# Mutational analysis of a minibinder against an Eggerthellaceae PIN domain protein

The target is a predicted nucleic acid-binding protein from Eggerthellaceae that contains a PIN domain. The site is a largely helical surface, with exposed hydrophobic side chains bordered by charged residues and loops.

Target sequence: MSRVLIDTNIWVDIVLNRPNHVAESKCAVMACFDQGDEVLVPATSLKDIFYFAAKSAGADAGYAAVGLVLEIATIVQVDELVCRNALSLERPDYEDGIVSACALAEQASAIVTRDAASFNDLPIPKYSPAEFLAVRGYEPVSV

Starting 63-residue minibinder: MSKKEAKKIVLKEIKRHKKALRFYKFLEGSPPFVFDSDGLYKKYIEREKKIIKELEELFEKLA

In silico complex, binder last:
Amino acid sequence: MSRVLIDTNIWVDIVLNRPNHVAESKCAVMACFDQGDEVLVPATSLKDIFYFAAKSAGADAGYAAVGLVLEIATIVQVDELVCRNALSLERPDYEDGIVSACALAEQASAIVTRDAASFNDLPIPKYSPAEFLAVRGYEPVSV
Amino acid sequence: MSKKEAKKIVLKEIKRHKKALRFYKFLEGSPPFVFDSDGLYKKYIEREKKIIKELEELFEKLA
Repeated sequence: MSRVLIDTNIWVDIVLNRPNHVAESKCAVMACFDQGDEVLVPATSLKDIFYFAAKSAGADAGYAAVGLVLEIATIVQVDELVCRNALSLERPDYEDGIVSACALAEQASAIVTRDAASFNDLPIPKYSPAEFLAVRGYEPVSV
Repeated sequence: MSKKEAKKIVLKEIKRHKKALRFYKFLEGSPPFVFDSDGLYKKYIEREKKIIKELEELFEKLA
């Protein structure tokens, strides 16, 4: 059983039903469940998921989105050590550093994010949803 | 494999499939979210329900 960290933007794609992204983003999460992966989410992602869902569809949607993620994913701590490690990763921004530090702390085998710019210095591969589906050979049965 | 180890594996699989079931129910359409799923995920929901039932029966046999 591998552990796959799913970045905030994937959840936001799904919850907001973003027309150009939602299909691949939800298929990436489906692939994790169908192939026996543990789905990991950094604790800091929950506040962002709430913000975007609430901004789009009101506070009830914000709480429902956070509730969904809490029910279906394992929440990764963002403690002082993660924060300090994120600072040292020399990422294009600190939020990507937090995601990477969480993935390292949990020994994730992959990170799925739409911001999957290649960071060859990180021992954990980052994939866009489409890249992840291709690497996993996953195609859902539905149209 | 011991009975205890088998029970832990089965319980972990039950939890994973329950998470999947919750996700597929959301994709099929859960308030306040509205998707144009039109029954697209019903077969995934029924698949997960069947798997969970079979695993729960197996867990009871190991108890």

All structures and binding outcomes are computational predictions, untested by experiment.

The binder consists of two helices joined by a loop, with the first helix lying across target M30, F33 and I72. Each variant is made from, and compared with, the best design so far, called the parent. Residues belong to the binder unless assigned to the target.

## 1. Y24K+P32S+F35A

With Y24K+P32S+F35A, predicted binding suffers. K24 replaces a hydrogen bond to target D34 with a salt bridge but gives up packing on target M30. In the loop, S32 loses proline's contacts with target A61 and A64, A35 leaves target N17, and binder F33 loses much of its packing. The lost nonpolar contact probably outweighs the new charge pair, and the parent is kept.

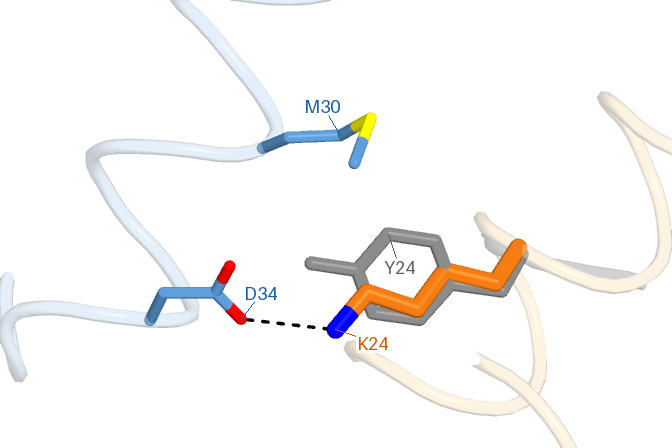
Y24K beside target M30 and D34, with the old side chain gray, the new one orange and target residues blue. These views use one predicted model apiece and draw its polar contacts as dashes; the discussion ignores those that don't recur across predictions.

## 2. K12N+E13R+F23L

Modeling suggests that with K12N+E13R+F23L the binder roughly retains its affinity. Positions 12 and 13 contribute little contact before or after. L23 keeps phenylalanine's packing on target V29, F33 and I72 but no longer reaches target I14 or M30. Leucine appears to fill enough of this hydrophobic patch, perhaps helped by L27 now meeting target I14. The parent is unchanged.

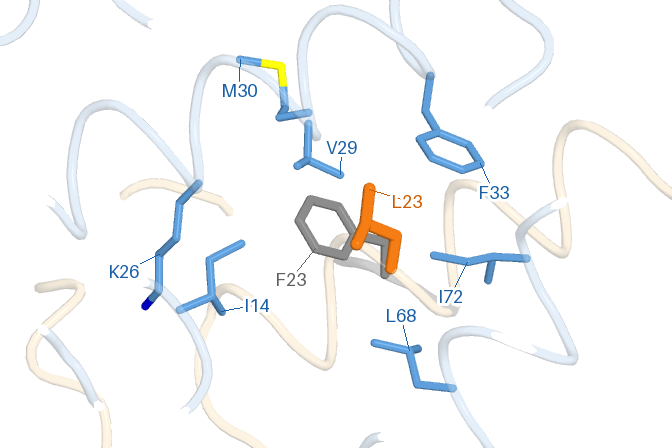
F23L among target I14, V29, M30, F33 and I72.

## 3. K19Y+F23W+F26V

The predicted interaction between the target and the K19Y+F23W+F26V variant suffers severely. In the parent, K19 and F23 share target F33 and I72, while F26 covers target I14, V15 and L68. The variant cannot be placed reliably and is discarded. Tryptophan may crowd one patch while valine underfills the other.

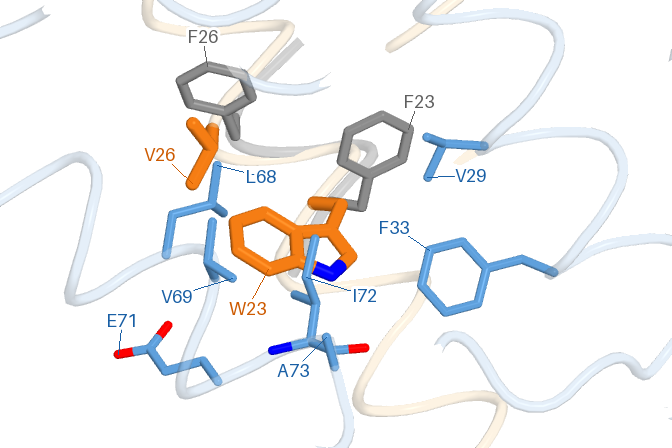
F23W+F26V laid onto the parent's pose, near target V29, F33, L68 and I72.

## 4. F23I+Y24T+F35V

F23I+Y24T+F35V is expected to bind far more loosely than the parent, which is retained. The mutations remove aromatic rings from the central hydrophobic patch, from beside target M30 and D34, and from target N17. Smaller, β-branched side chains may cover these surfaces poorly, although no dependable complex is available to show it.

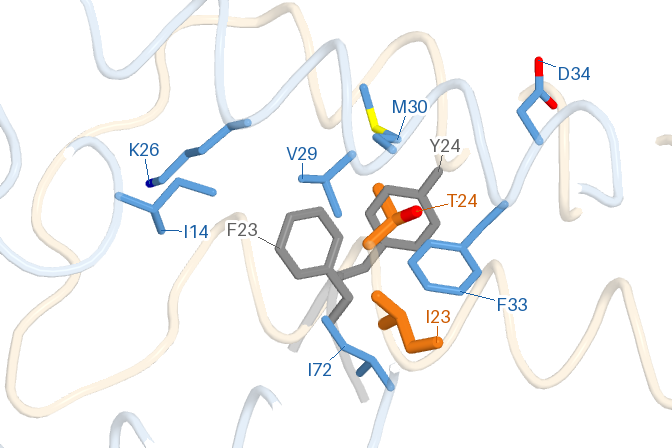
F23I+Y24T with target V29, M30, F33 and D34.

## 5. E13N+R22D+F33Y

Given E13N+R22D+F33Y, computed binding drops sharply. R22 forms a salt bridge with target E71, whereas D22 sets a negative charge beside it, probably causing repulsion. Y33 loses the nonpolar contacts with target V15, A61, A64 and A65, N13 stays off the interface, and the binder shifts. Either lost interaction could contribute, and the parent stands.

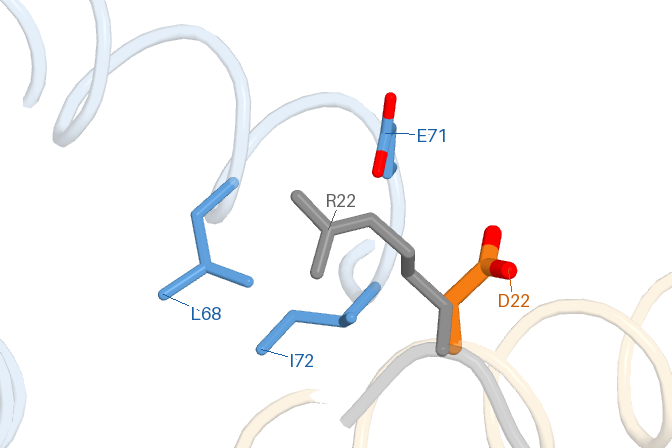
R22D beside target L68, E71 and I72.

## 6. F33N+F35L+Y41F

F33N+F35L+Y41F is predicted to be approximately affinity-neutral. N33 gives up the patch around target V15 and A64, and F41 keeps target M30 but lacks the hydroxyl that bonds to target K26. As the binder shifts, L35 settles against target A23, K26 and C27, which may offset these losses. The mutations are not carried forward.

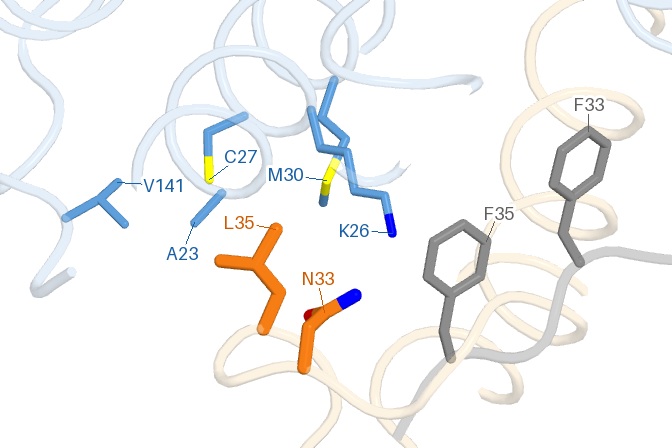
F35L+F33N near target A23, K26 and C27, with the old binder laid onto the new pose.

## 7. F23I+L40Q+E48K

For F23I+L40Q+E48K, predicted binding deteriorates greatly. E48K removes a like charge near target D34, which should in principle help, while L40Q replaces a side chain that rests on target S142. No credible pose results, and the parent remains. F23I is shared with variant 4, raising the suspicion that isoleucine fits the central patch poorly.

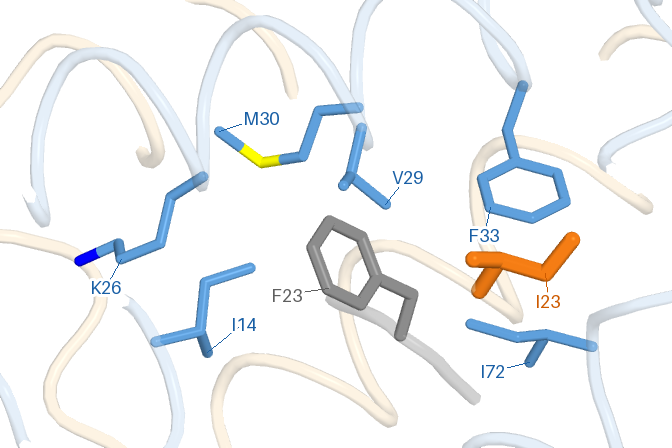
F23I facing target I14, V29, M30, F33 and I72.

## 8. K12M+R22E+F23I

Modeling indicates that with K12M+R22E+F23I the binder loses much of its affinity. K12 has no stable contact in the parent, but R22E reverses the charge facing target E71, and F23I again alters the central patch. Both are plausible causes, though the bound geometry is too uncertain to separate them. The variant is set aside.

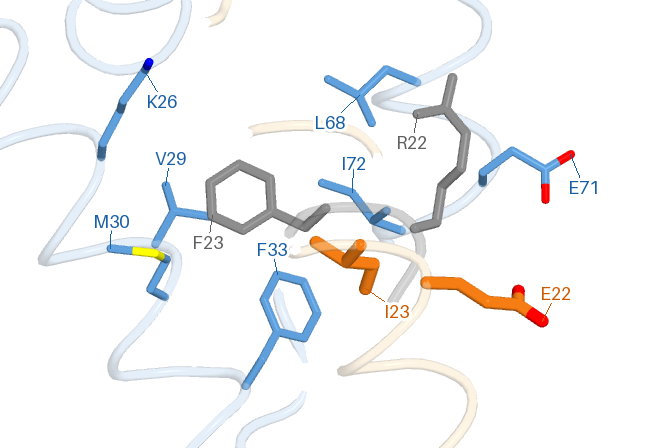
F23I+R22E with target M30, F33, E71 and I72.

## 9. R16K+K19V+F35S

The modeled interaction of the target with R16K+K19V+F35S weakens. V19 preserves packing on target F33 and I72. K16, however, loses arginine's hydrogen bond to the backbone of target F33 and only grazes target M1 and G36. S35 leaves target N17, and Y41 loses its hydrogen bond to target K26. These peripheral losses probably add up, and the parent is kept.

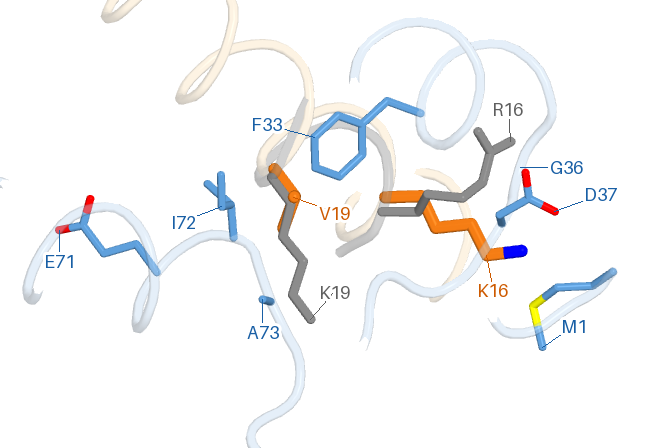
K19V+R16K near target M1, F33, G36 and I72.

## 10. K12I+R16Y+K19N

K12I+R16Y+K19N is predicted to bind much less tightly than the parent and is dropped. R16 and K19 normally flank target F33, and the short, polar asparagine may be unable to reproduce the packing of lysine's long aliphatic segment. Without a reliable pose, the role of each mutation is unresolved.

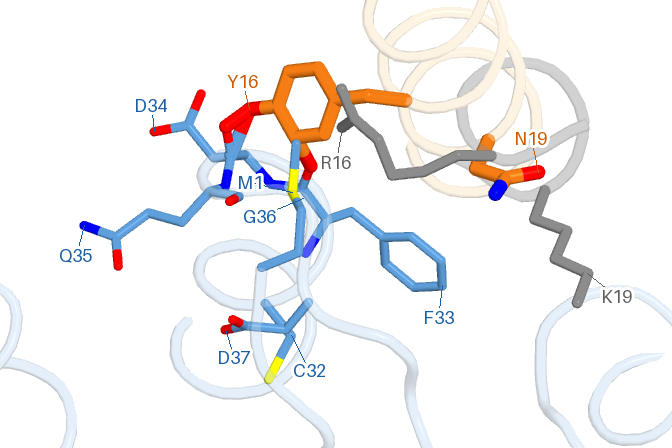
R16Y+K19N near target M1, F33, G36 and D37.

## 11. F26W+F35L+R47E

Predicted binding falls with F26W+F35L+R47E. W26 keeps target I14, V15 and L68 and adds target A65, but L35 makes no lasting contact and E47 forfeits the salt bridge to target D34. The binder shifts, and Y24 also loses its hydrogen bond to that aspartate. The larger ring seems insufficient to compensate, and the parent stays.

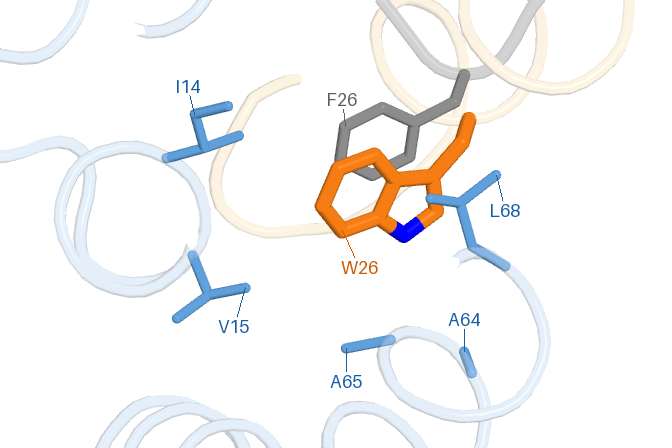
F26W against target I14, V15, A65 and L68.

## 12. R16L+F26M+L27D

R16L+F26M+L27D is computed to be affinity-reducing. L16 lies against target F33 and G36 without arginine's hydrogen bond, and M26 exchanges target V15 for target K26. D27 forms a salt bridge with that lysine but abandons target M30, and the pose moves. As in variant 1, a charge pair may be a poor substitute for packing on this methionine. The parent is retained.

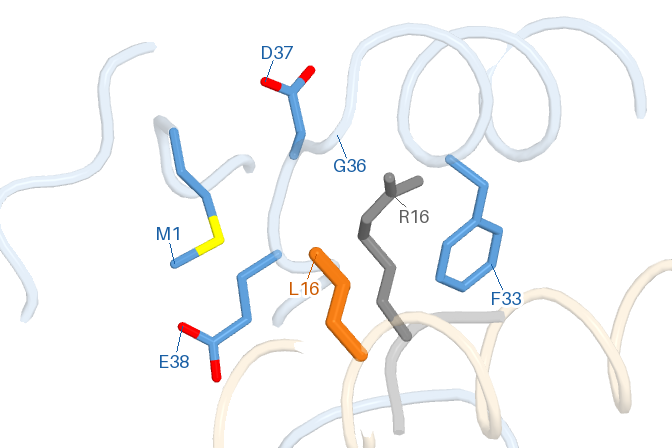
R16L beside target M1, F33 and G36.

## 13. F23M+F35Y+K43A

With F23M+F35Y+K43A, predicted binding suffers heavily. In the parent, K43 only brushes target V141 and F35 rests on target N17, whereas F23 sits at the center of the interface. Flexible methionine may replace that rigid ring poorly, but no trustworthy pose supports this inference. The variant is not adopted.

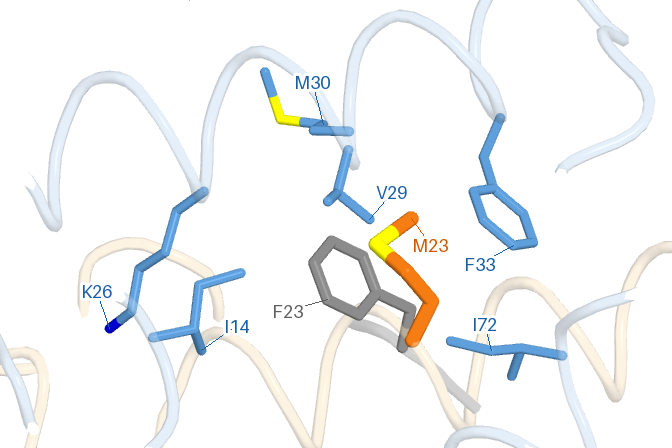
F23M among target I14, V29, M30, F33 and I72.

## 14. R16F+K19R+F35Y

Modeling suggests that with R16F+K19R+F35Y the binder gains affinity. F16 trades a hydrogen bond for broader packing on target M1, F33, G36 and D37. R19 keeps target F33 and I72 and extends to hydrogen-bond with target T74. Y35 moves from target N17 to target C27 and P140, while binder F33 gains target A23 and K26.

These gains appear to outweigh losses that include the bond from Y24 to target D34, although no mutation can be credited alone. The shared F35Y also makes F23M a likelier cause of the decline in variant 13. This variant becomes the parent.

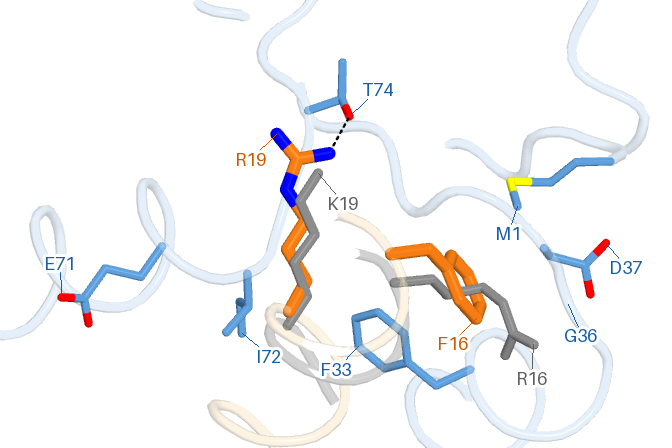
K19R+R16F with target M1, F33, G36, I72 and T74.

## 15. F26Y+V34P+Y41L

The predicted interaction between the target and the F26Y+V34P+Y41L variant benefits. Y26 retains packing on target I14 and L68 and adds a hydrogen bond to the backbone of target I14. Where V34 only skims target A23, P34 fits against target A23, C27 and V141, and may stiffen the loop. S30 gains a backbone hydrogen bond to target K26. Together these seem to outweigh the departure of position 41 from target M30, and all three mutations are carried forward.

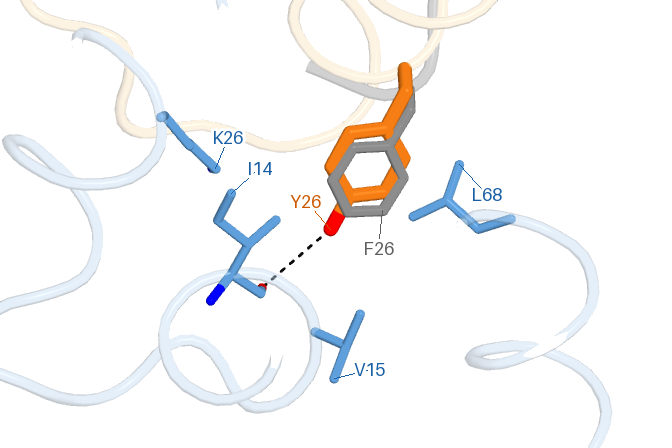
F26Y beside target I14, V15, K26 and L68.

## 16. S2T+K8R+F59Y

S2T+K8R+F59Y is expected to bind about on par with the parent. None of these positions makes a stable target contact before or after, which probably explains why the conservative changes matter little. The parent is kept.

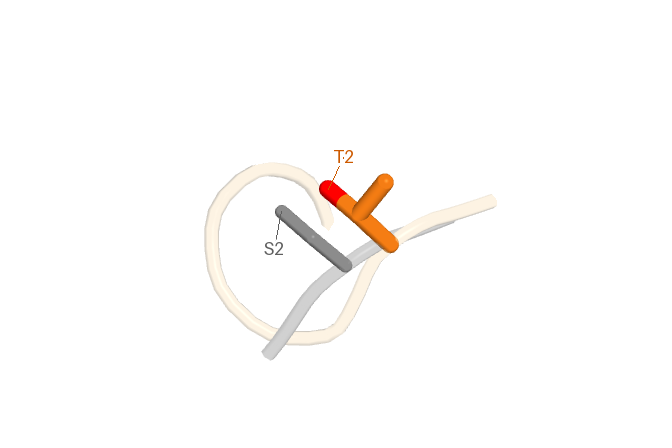
S2T, with no target residue close enough to be drawn.

## Final design

The best design is variant 15, which carries R16F+K19R+F26Y+V34P+F35Y+Y41L. Its interface is modeled with confidence, and its predicted binding is far better than that of the starting design.

Final sequence: MSKKEAKKIVLKEIKFHKRALRFYKYLEGSPPFPYDSDGLLKKYIEREKKIIKELEELFEKLA

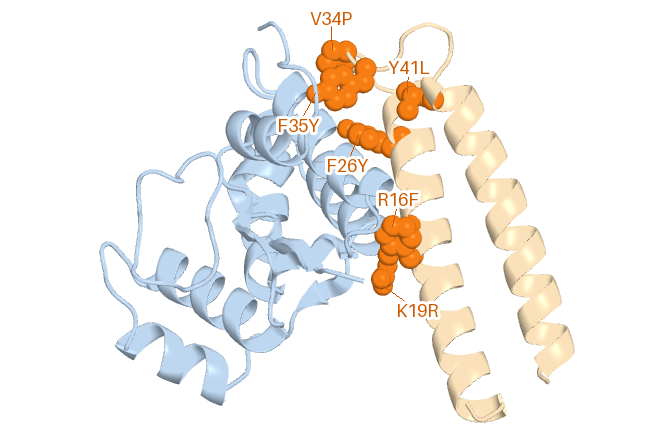
The final complex, with the target pale blue, the binder pale orange and side chains that differ from the start as orange spheres.

## What the predictions favor

The predictions favor a hydrophobic center, with F23 on target V29, M30, F33 and I72, supported by A20, Y24 and L27. Leucine is tolerated at position 23. Around this center, they favor phenylalanine at 16, arginine at 19 reaching target T74, arginine at 22 paired with target E71, and tyrosine at 26 bonding to the target backbone. In the loop, the rings of binder F33, P34 and Y35 cover the surface around target C27, Y35 bonds to the backbone of target E139, and the binder's backbone engages target K26.

The predictions disfavor isoleucine, methionine or tryptophan at 23, acidic residues at 22, 27 or 47, small side chains at 35, and salt bridges gained at the expense of packing on target M30. Because every mutation is tested alongside others, these single-position preferences remain inferences.